# Mutations in a minibinder against an NlpC/P60 domain-containing protein

The target is an NlpC/P60 domain-containing protein from Macrococcus.

Target sequence: MKKLLLAAVTSALVFTSVPTHDADAATKKTTTYKYKKNKKHKKYNSYNVASVARSIAANRVYVYGANNRYAVDCSAFAQQVMRAMGKSIPRTTYAQMAAGKRVYNPRPGDLVYFNGGSHVGVYIGNGRMVDALNPRAGVGERSIKYFYGTVTGYYRF

Starting binder sequence: ESEMDEYYRYQKRKFEAAKKDRKRLRKSGASKEFKKNFEKVFEFFKKYFEKVKAKYEEYKRRQ

Predicted structure:
């Protein structure tokens, strides 16, 4: 079954895209992308995920439900980082968790979920993540150990 | 609108969307494995949202 969702995720083209749901976050960018996933897709793995996540985070503010080049919520940020790594994932935390593979030995580039899916961060190794936390804390790098909440699990895409 | 009101509304909208997706998934041709995974994730989120709702109702009662 991952194949149906993965096919929807990997085919986020106008003809085969499956709409994602979130709290009225109308961030529909599923149209006519001329994708370049094979071009320079090298090394979107543990070596550069932290750099990619930090770079995106530096240019985003937190806004509930947002998903654009200026503002994100937690799952939108994860989606934007993963897209930069050549991977298409669903818009919402619960859909991301359902589509991903639960892993117990996380590596940089996996996603860490908290409190049953209330929050998500991009794991960058050594107990650290980059995430869009809330309007006050913004989008940035943080320690998973000191996050106020319970890790639900790590998911690989 | 307070920060608590905004957070509750956000999480409530997320939960309502998850319920809609659950209904759609149950009617879909998705694999049994994926449907099982979605149900597990849905229950995790449902439990969390119930806590959020309870705290929010207490907050409103004490205003």
């Amino acid at each position: 079954m991952k194949k149906l969702l993965l096919a929807a995720v990997t085919s986020a083209l106008v003809f085969t895209s499956v709409p994602t749901h979130d709290a009225d976050a109308a961030t529909k960018k599923t149209t006519t992308y001329k994708y370049k996933k094979n071009k320079k897709h090298k090394k979107y793995n543990s070596y550069n995920v932290a750099s990619v996540a930090r770079s995106i985070a530096a240019n985003r503010v937190y806004v509930y439900g947002a998903n654009n080049r200026y503002a994100v919520d937690c799952s939108a940020f994860a989606q934007q980082v993963m897209r930069a790594m050549g991977k298409s994932i669903p818009r919402t935390t619960y859909a991301q968790m359902a589509a991903g593979k639960r892993v117990y030995n996380p590596r940089p580039g996996d996603l860490v979920y908290f409190n049953g899916g209330s929050h998500v961060g991009v794991y960058i190794g050594n107990g650290r993540m980059v995430d869009a936390l809330n309007p006050r804390a913004g989008v940035g790098e943080r320690s998973i150990k000191y996050f106020y909440g319970t890790v639900t699990g790590y998911y690989r895409f | 609108e307070s920060e608590m009101d905004e957070y509750y509304r956000y999480q409530k909208r997320k939960f309502e969307a998850a319920k809609k997706d659950r209904k759609r998934l149950r009617k879909s041709g998705a694999s049994k494995e994926f449907k099982k995974n979605f149900e597990k994730v849905f229950e995790f989120f449902k439990k969390y949202f119930e806590k959020v709702k309870a705290k929010y109702e207490e907050y409103k009662r004490r205003q």

All structures and outcomes described here are computed, and none is measured experimentally.

## Step 1: Y10->R, A18->V and D21->S

Together, Y10->R, A18->V and D21->S give a far poorer predicted binder than the starting design, which is the reference, or best design so far. In the binder's first helix, Y10 originally rests against target Y64, A18 meets target Y94, and D21 hydrogen-bonds to target H21 and Y94. The variant cannot be placed reliably. Disturbed packing around the target tyrosines is plausible, but no single mutation can be blamed.

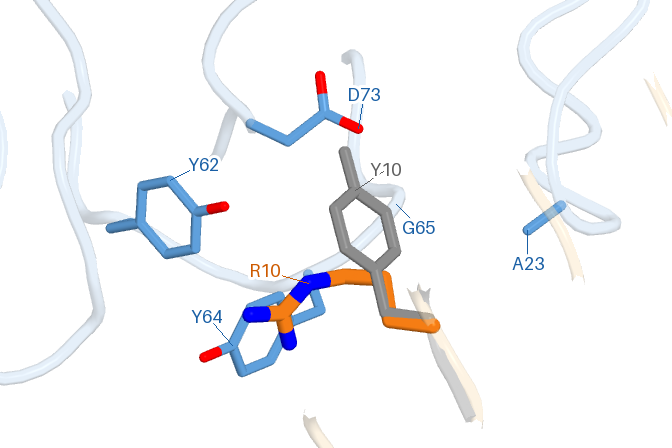
Y10->R is overlaid on the earlier pose near target Y62 and Y64, with the old side chain gray, the new one orange and target residues blue. These views use one predicted model apiece and draw its polar contacts as dashes; the description keeps to bonds found in a majority of the models.

## Step 2: S31->L

S31->L is computed to be strongly unfavorable. Binder S31 lies in a loop without lasting target contact, so lost contacts do not explain why the pose becomes uncertain. The loop may need a small polar residue to hold its shape.

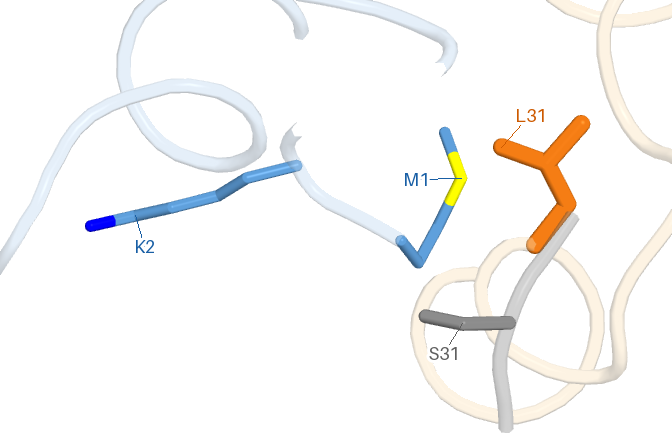
S31->L is superimposed on the earlier pose beside target M1 and K2.

## Step 3: Y10->H

With Y10->H, the modelled interaction is essentially unchanged, and the reference is retained. Histidine lies against target Y64 as tyrosine does, while a shift in pose brings binder F45 onto target S118. A smaller aromatic ring seems adequate in this background.

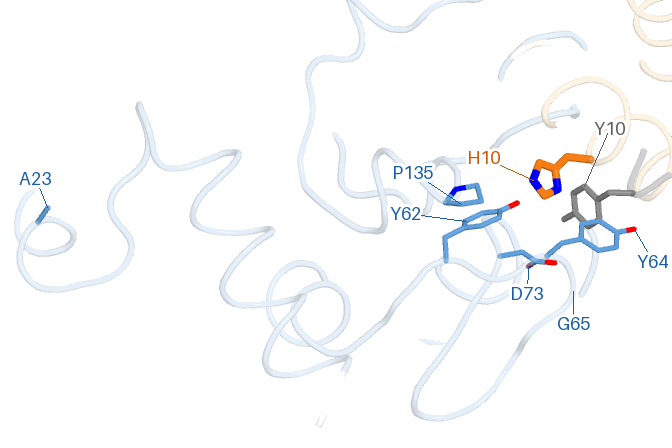
Y10->H appears with target Y62, Y64 and P135.

## Step 4: K14->E

K14->E is expected to hurt badly. In the reference, this first-helix lysine hydrogen-bonds to the backbone of target S118, whereas the variant has no dependable placement. Glutamate reverses the charge and cannot donate that bond, either of which could matter.

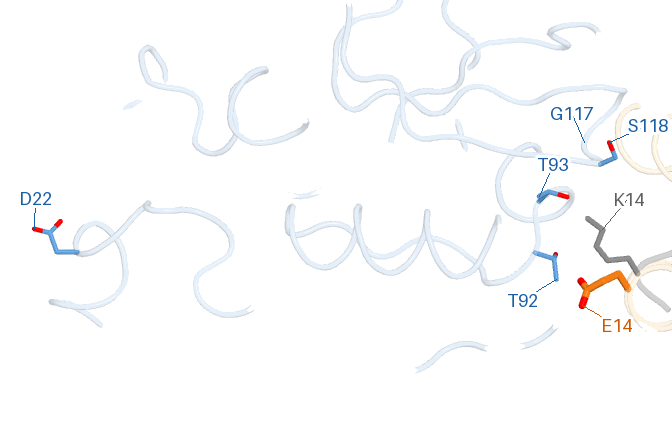
K14->E is shown among target D22, T93 and S118.

## Step 5: K14->M, F34->Y and Y48->R

The combination of K14->M, F34->Y and Y48->R greatly underperforms in silico. Methionine lacks the amine that binder K14 offers target S118. On the binder's second helix, F34 originally covers target A98 and A99, and Y48 meets target N115 and S118. Added polarity may suit these contacts poorly, but the new pose is unresolved and the effects cannot be separated.

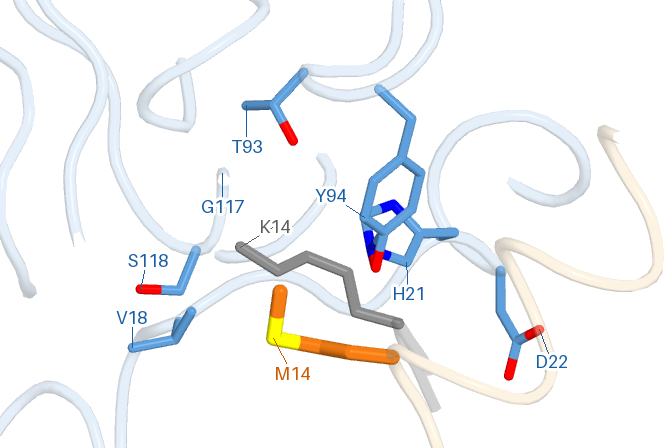
K14->M is drawn with target D22, Y94 and S118.

## Step 6: D21->E and F44->M

The modelled interaction gets much stronger with D21->E and F44->M, and this variant becomes the reference. As the pose moves, binder position 21 loses its hydrogen bonds to target H21 and Y94. Binder M44 keeps the contact with target T152 but leaves G116, and binder F45 gains target S118. Flexible methionine may let the second helix settle better, although the contacts alone do not explain so large a gain.

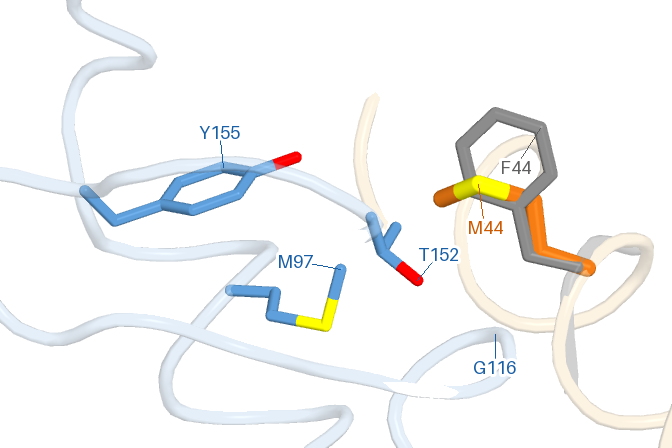
F44->M is seen beside target M97, G116 and T152.

## Step 7: V41->W and Y48->E

Pairing V41->W with Y48->E yields a much poorer predicted binder. In the reference, binder V41 nestles against target Y94 and M97, and binder Y48 against target N115 and S118. No reliable arrangement emerges for the variant. Tryptophan may be too bulky, glutamate may be a poor substitute for an aromatic surface, or both.

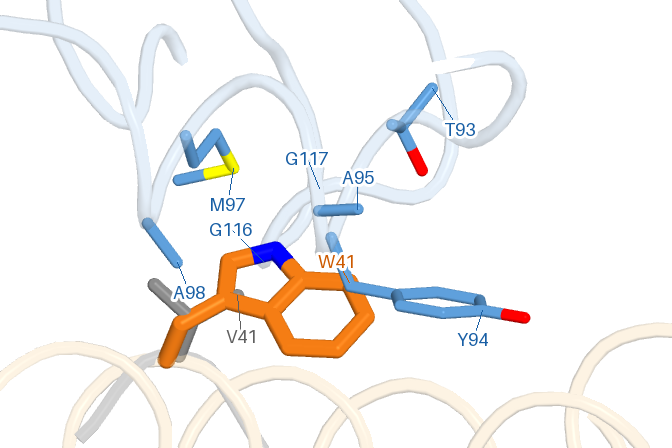
V41->W is laid onto the earlier pose among target Y94, M97 and A98.

## Step 8: Y10->M and A18->D

Y10->M with A18->D is computed to be highly unfavorable. In the altered pose, binder position 10 loses target Y64 and binder F45 loses target G117. Binder D18 still meets target Y94, but now sets a carboxylate near the ring, which may be costly to strip of water.

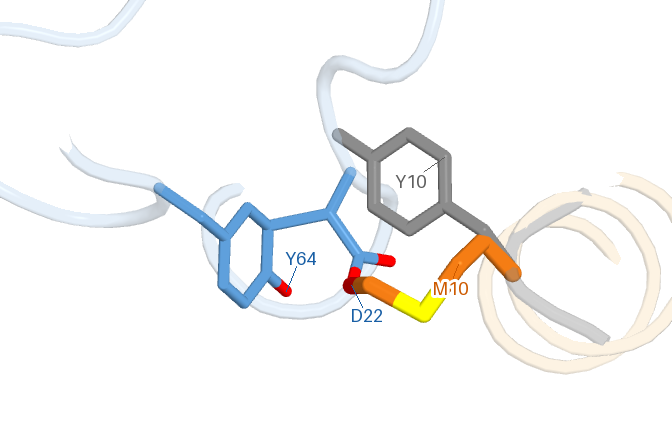
Y10->M appears near target D22 and Y64, with the old binder overlaid on the new pose.

## Step 9: Y7->K

The Y7->K variant outperforms the reference in silico by a wide margin and replaces it. Neither residue at this first-helix position contacts the target steadily, so the effect appears indirect. The binder repositions: its Y10 gains a hydrogen bond to the backbone of target S118, its Q11 bonds to S118, and its E21 bonds to target T92. These gains seem to outweigh losing the salt bridge from binder E3 to target R136 and the contact of binder F45 with target G117.

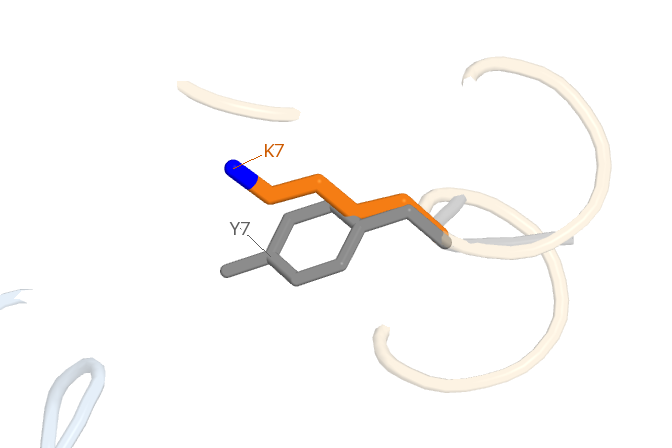
Y7->K is shown with the old binder on the new pose and no target residue near enough to draw.

## Step 10: K7->Y, K14->E and V41->I

Under K7->Y, K14->E and V41->I, the modelled interaction gets far weaker. Binder Y7 only grazes target N115. Binder position 14 trades packing against target Y64, Y94 and S118 for a hydrogen bond to Y64, binder I41 additionally reaches target A98, and binder E21 leaves target T92. The first mutation undoes step 9 and the second repeats step 4, so isoleucine need not be at fault.

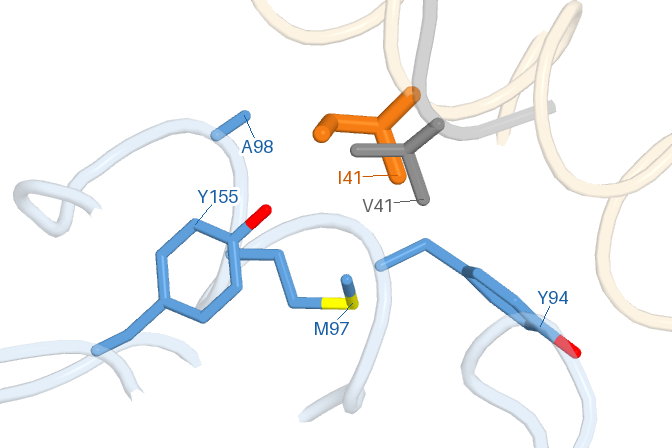
V41->I is pictured with target Y94, M97 and A98.

## Step 11: E21->D

Restoring aspartate through E21->D is expected to hurt greatly. Binder position 21 switches its hydrogen bond from target T92 to Y94. As the pose changes, binder Y10 and Q11 lose their bonds to target S118, and binder R13 leaves target Y64. Since the charge is conserved, glutamate's extra reach probably supports the reference arrangement.

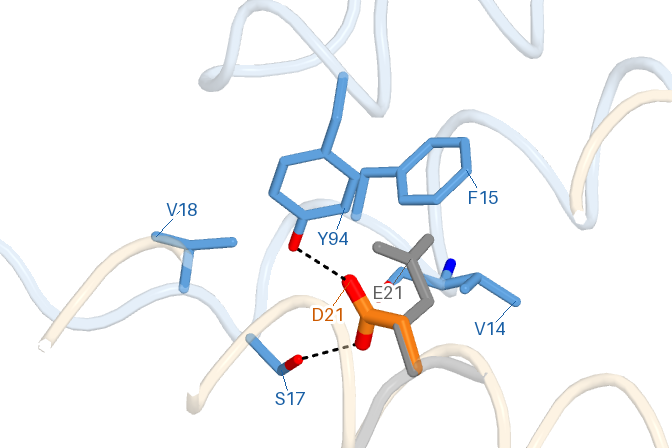
E21->D is drawn near target V18 and Y94, with the old binder fitted onto the new pose.

## Step 12: Y48->F

Y48->F makes a poorer predicted binder. The ring still lies against target N115 and G116, but the hydrogen bond to N115 disappears. This suggests that the tyrosine hydroxyl is useful beside the polar asparagine.

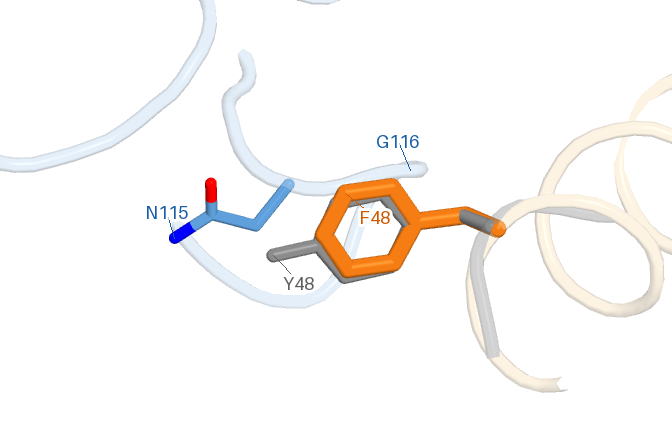
Y48->F appears beside target N115 and G116, with the old binder placed on the new pose.

## Step 13: E3->A, Q11->E and A17->D

E3->A, Q11->E and A17->D are jointly computed to be favorable, and all enter the reference. Binder position 3 has no lasting contact before or after, E11 preserves the hydrogen bond to target S118, and D17 adds one to target Y64 from a previously unengaged position. Binder K14 now bonds to target T93 and, through its own backbone, to target Y94, while binder Y48 loses target G116. The richer polar network may explain the gain, though no mutation is isolated.

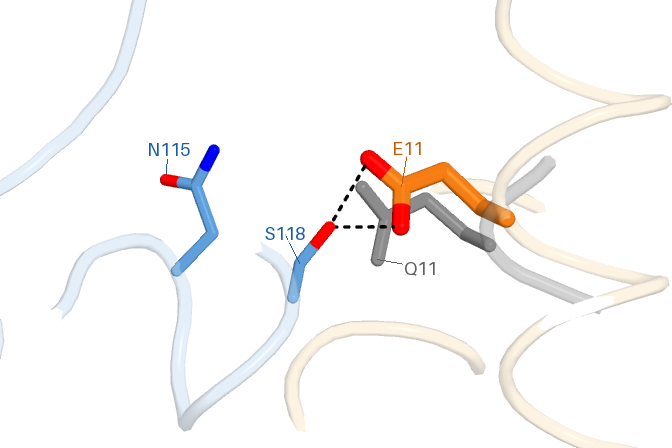
Q11->E is shown with target N115 and S118.

## Step 14: R13->I, K14->L and K55->F

A variant carrying R13->I, K14->L and K55->F underperforms severely in silico. Binder position 13 loses target Y64. Binder L14 retains target Y94 and S118 and gains H21, but gives up Y64 and the bond to T93. In the shifted pose, binder D17 also loses its bond to Y64. A new contact between second-helix F55 and target L5 apparently cannot offset these losses.

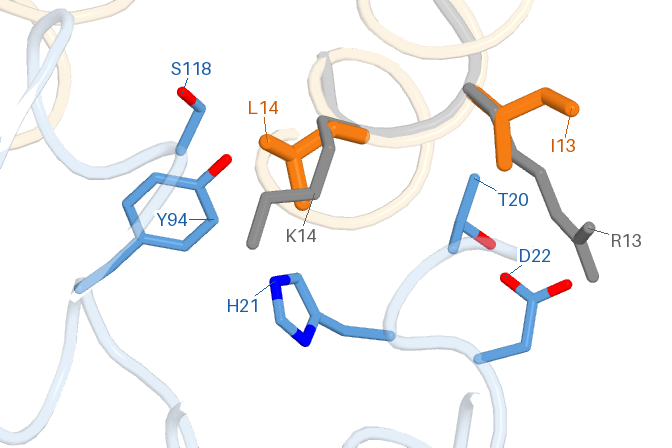
K14->L and R13->I appear near target H21, Y94 and S118, with the old binder superimposed on the new pose.

## Step 15: Y10->T and K14->Q

The modelled interaction weakens with Y10->T and K14->Q. Binder T10 maintains contact with neither target Y64 nor S118. Binder Q14 hydrogen-bonds to target Y94 and the S118 backbone but loses Y64 and T93, while a pose shift brings binder Y48 onto S118. Reduced coverage of Y64 is again a possible cause.

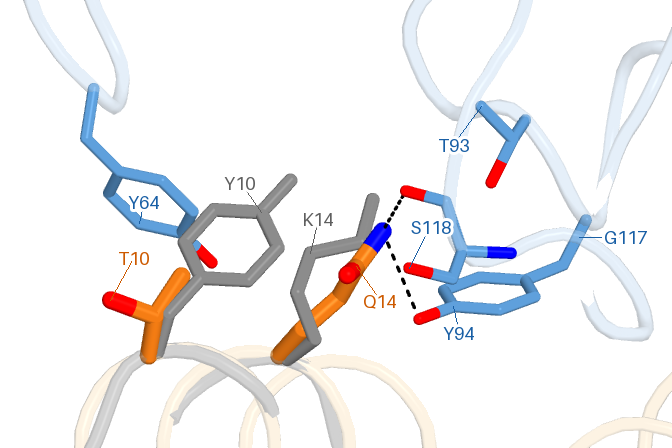
K14->Q and Y10->T are seen with target Y64, Y94 and S118, the old binder laid onto the new pose.

## Step 16: K14->A

K14->A is computed to be unfavorable. The pose shifts, and alanine only brushes target Y64, Y94 and S118, with the hydrogen bonds to T93 and Y94 gone. Lysine probably contributes both a long nonpolar stem and a hydrogen-bonding tip.

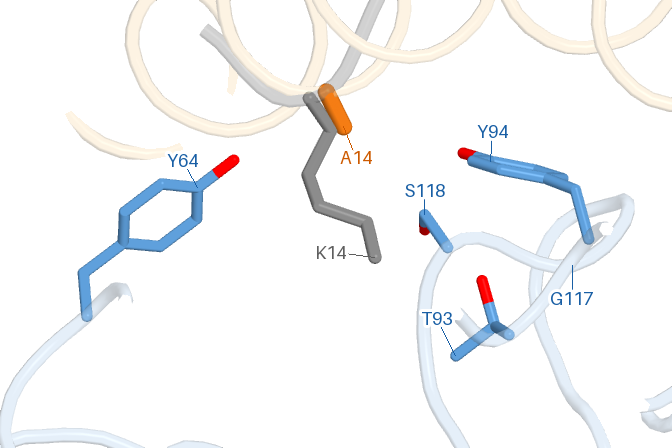
K14->A is drawn among target Y64, T93, Y94 and S118.

## The final design and what the target wants

The best design is that of step 13, a far better predicted binder than the start, with a confidently modelled interface. It carries E3->A, Y7->K, Q11->E, A17->D, D21->E and F44->M.

Final binder sequence: ESAMDEKYRYEKRKFEDAKKERKRLRKSGASKEFKKNFEKVFEMFKKYFEKVKAKYEEYKRRQ

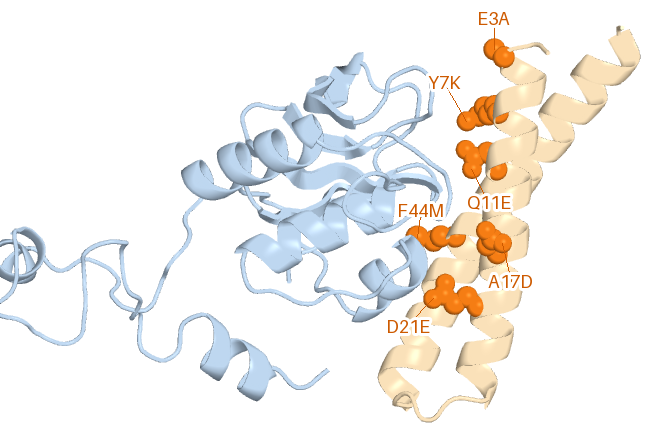
The final complex shows the target in pale blue, the binder in pale orange and side chains that differ from the start as orange spheres.

On the binder's first helix, the predictions favor combining packing with hydrogen bonds. An aromatic residue at 10, alongside R13 and D17, engages target Y64. Lysine at 14 spans target Y64, T93, Y94 and S118, and glutamate at 21 reaches target T92. The final model also joins binder E6 to target R136 by a salt bridge, bonds binder E11 to target S118, and sets the small binder A18 against target Y94. Lysine is preferred to tyrosine at 7 despite lacking steady contact.

On the second helix, the favored face is largely hydrophobic. Binder F34, F38 and V41 cover the target helix from Y94 to A99, with binder N37 bonding to the backbone of target A98. Binder M44 and F45 lie around target G116, and tyrosine at 48 supplies a hydroxyl for target N115.

The predictions argue against glutamate or alanine at binder position 14, shortening E21, removing the Y48 hydroxyl and placing leucine at loop position 31. Nonaromatic residues at 10, charge at 18 or 48, and great bulk at 41 are also suspect, although that evidence comes only from combined mutations.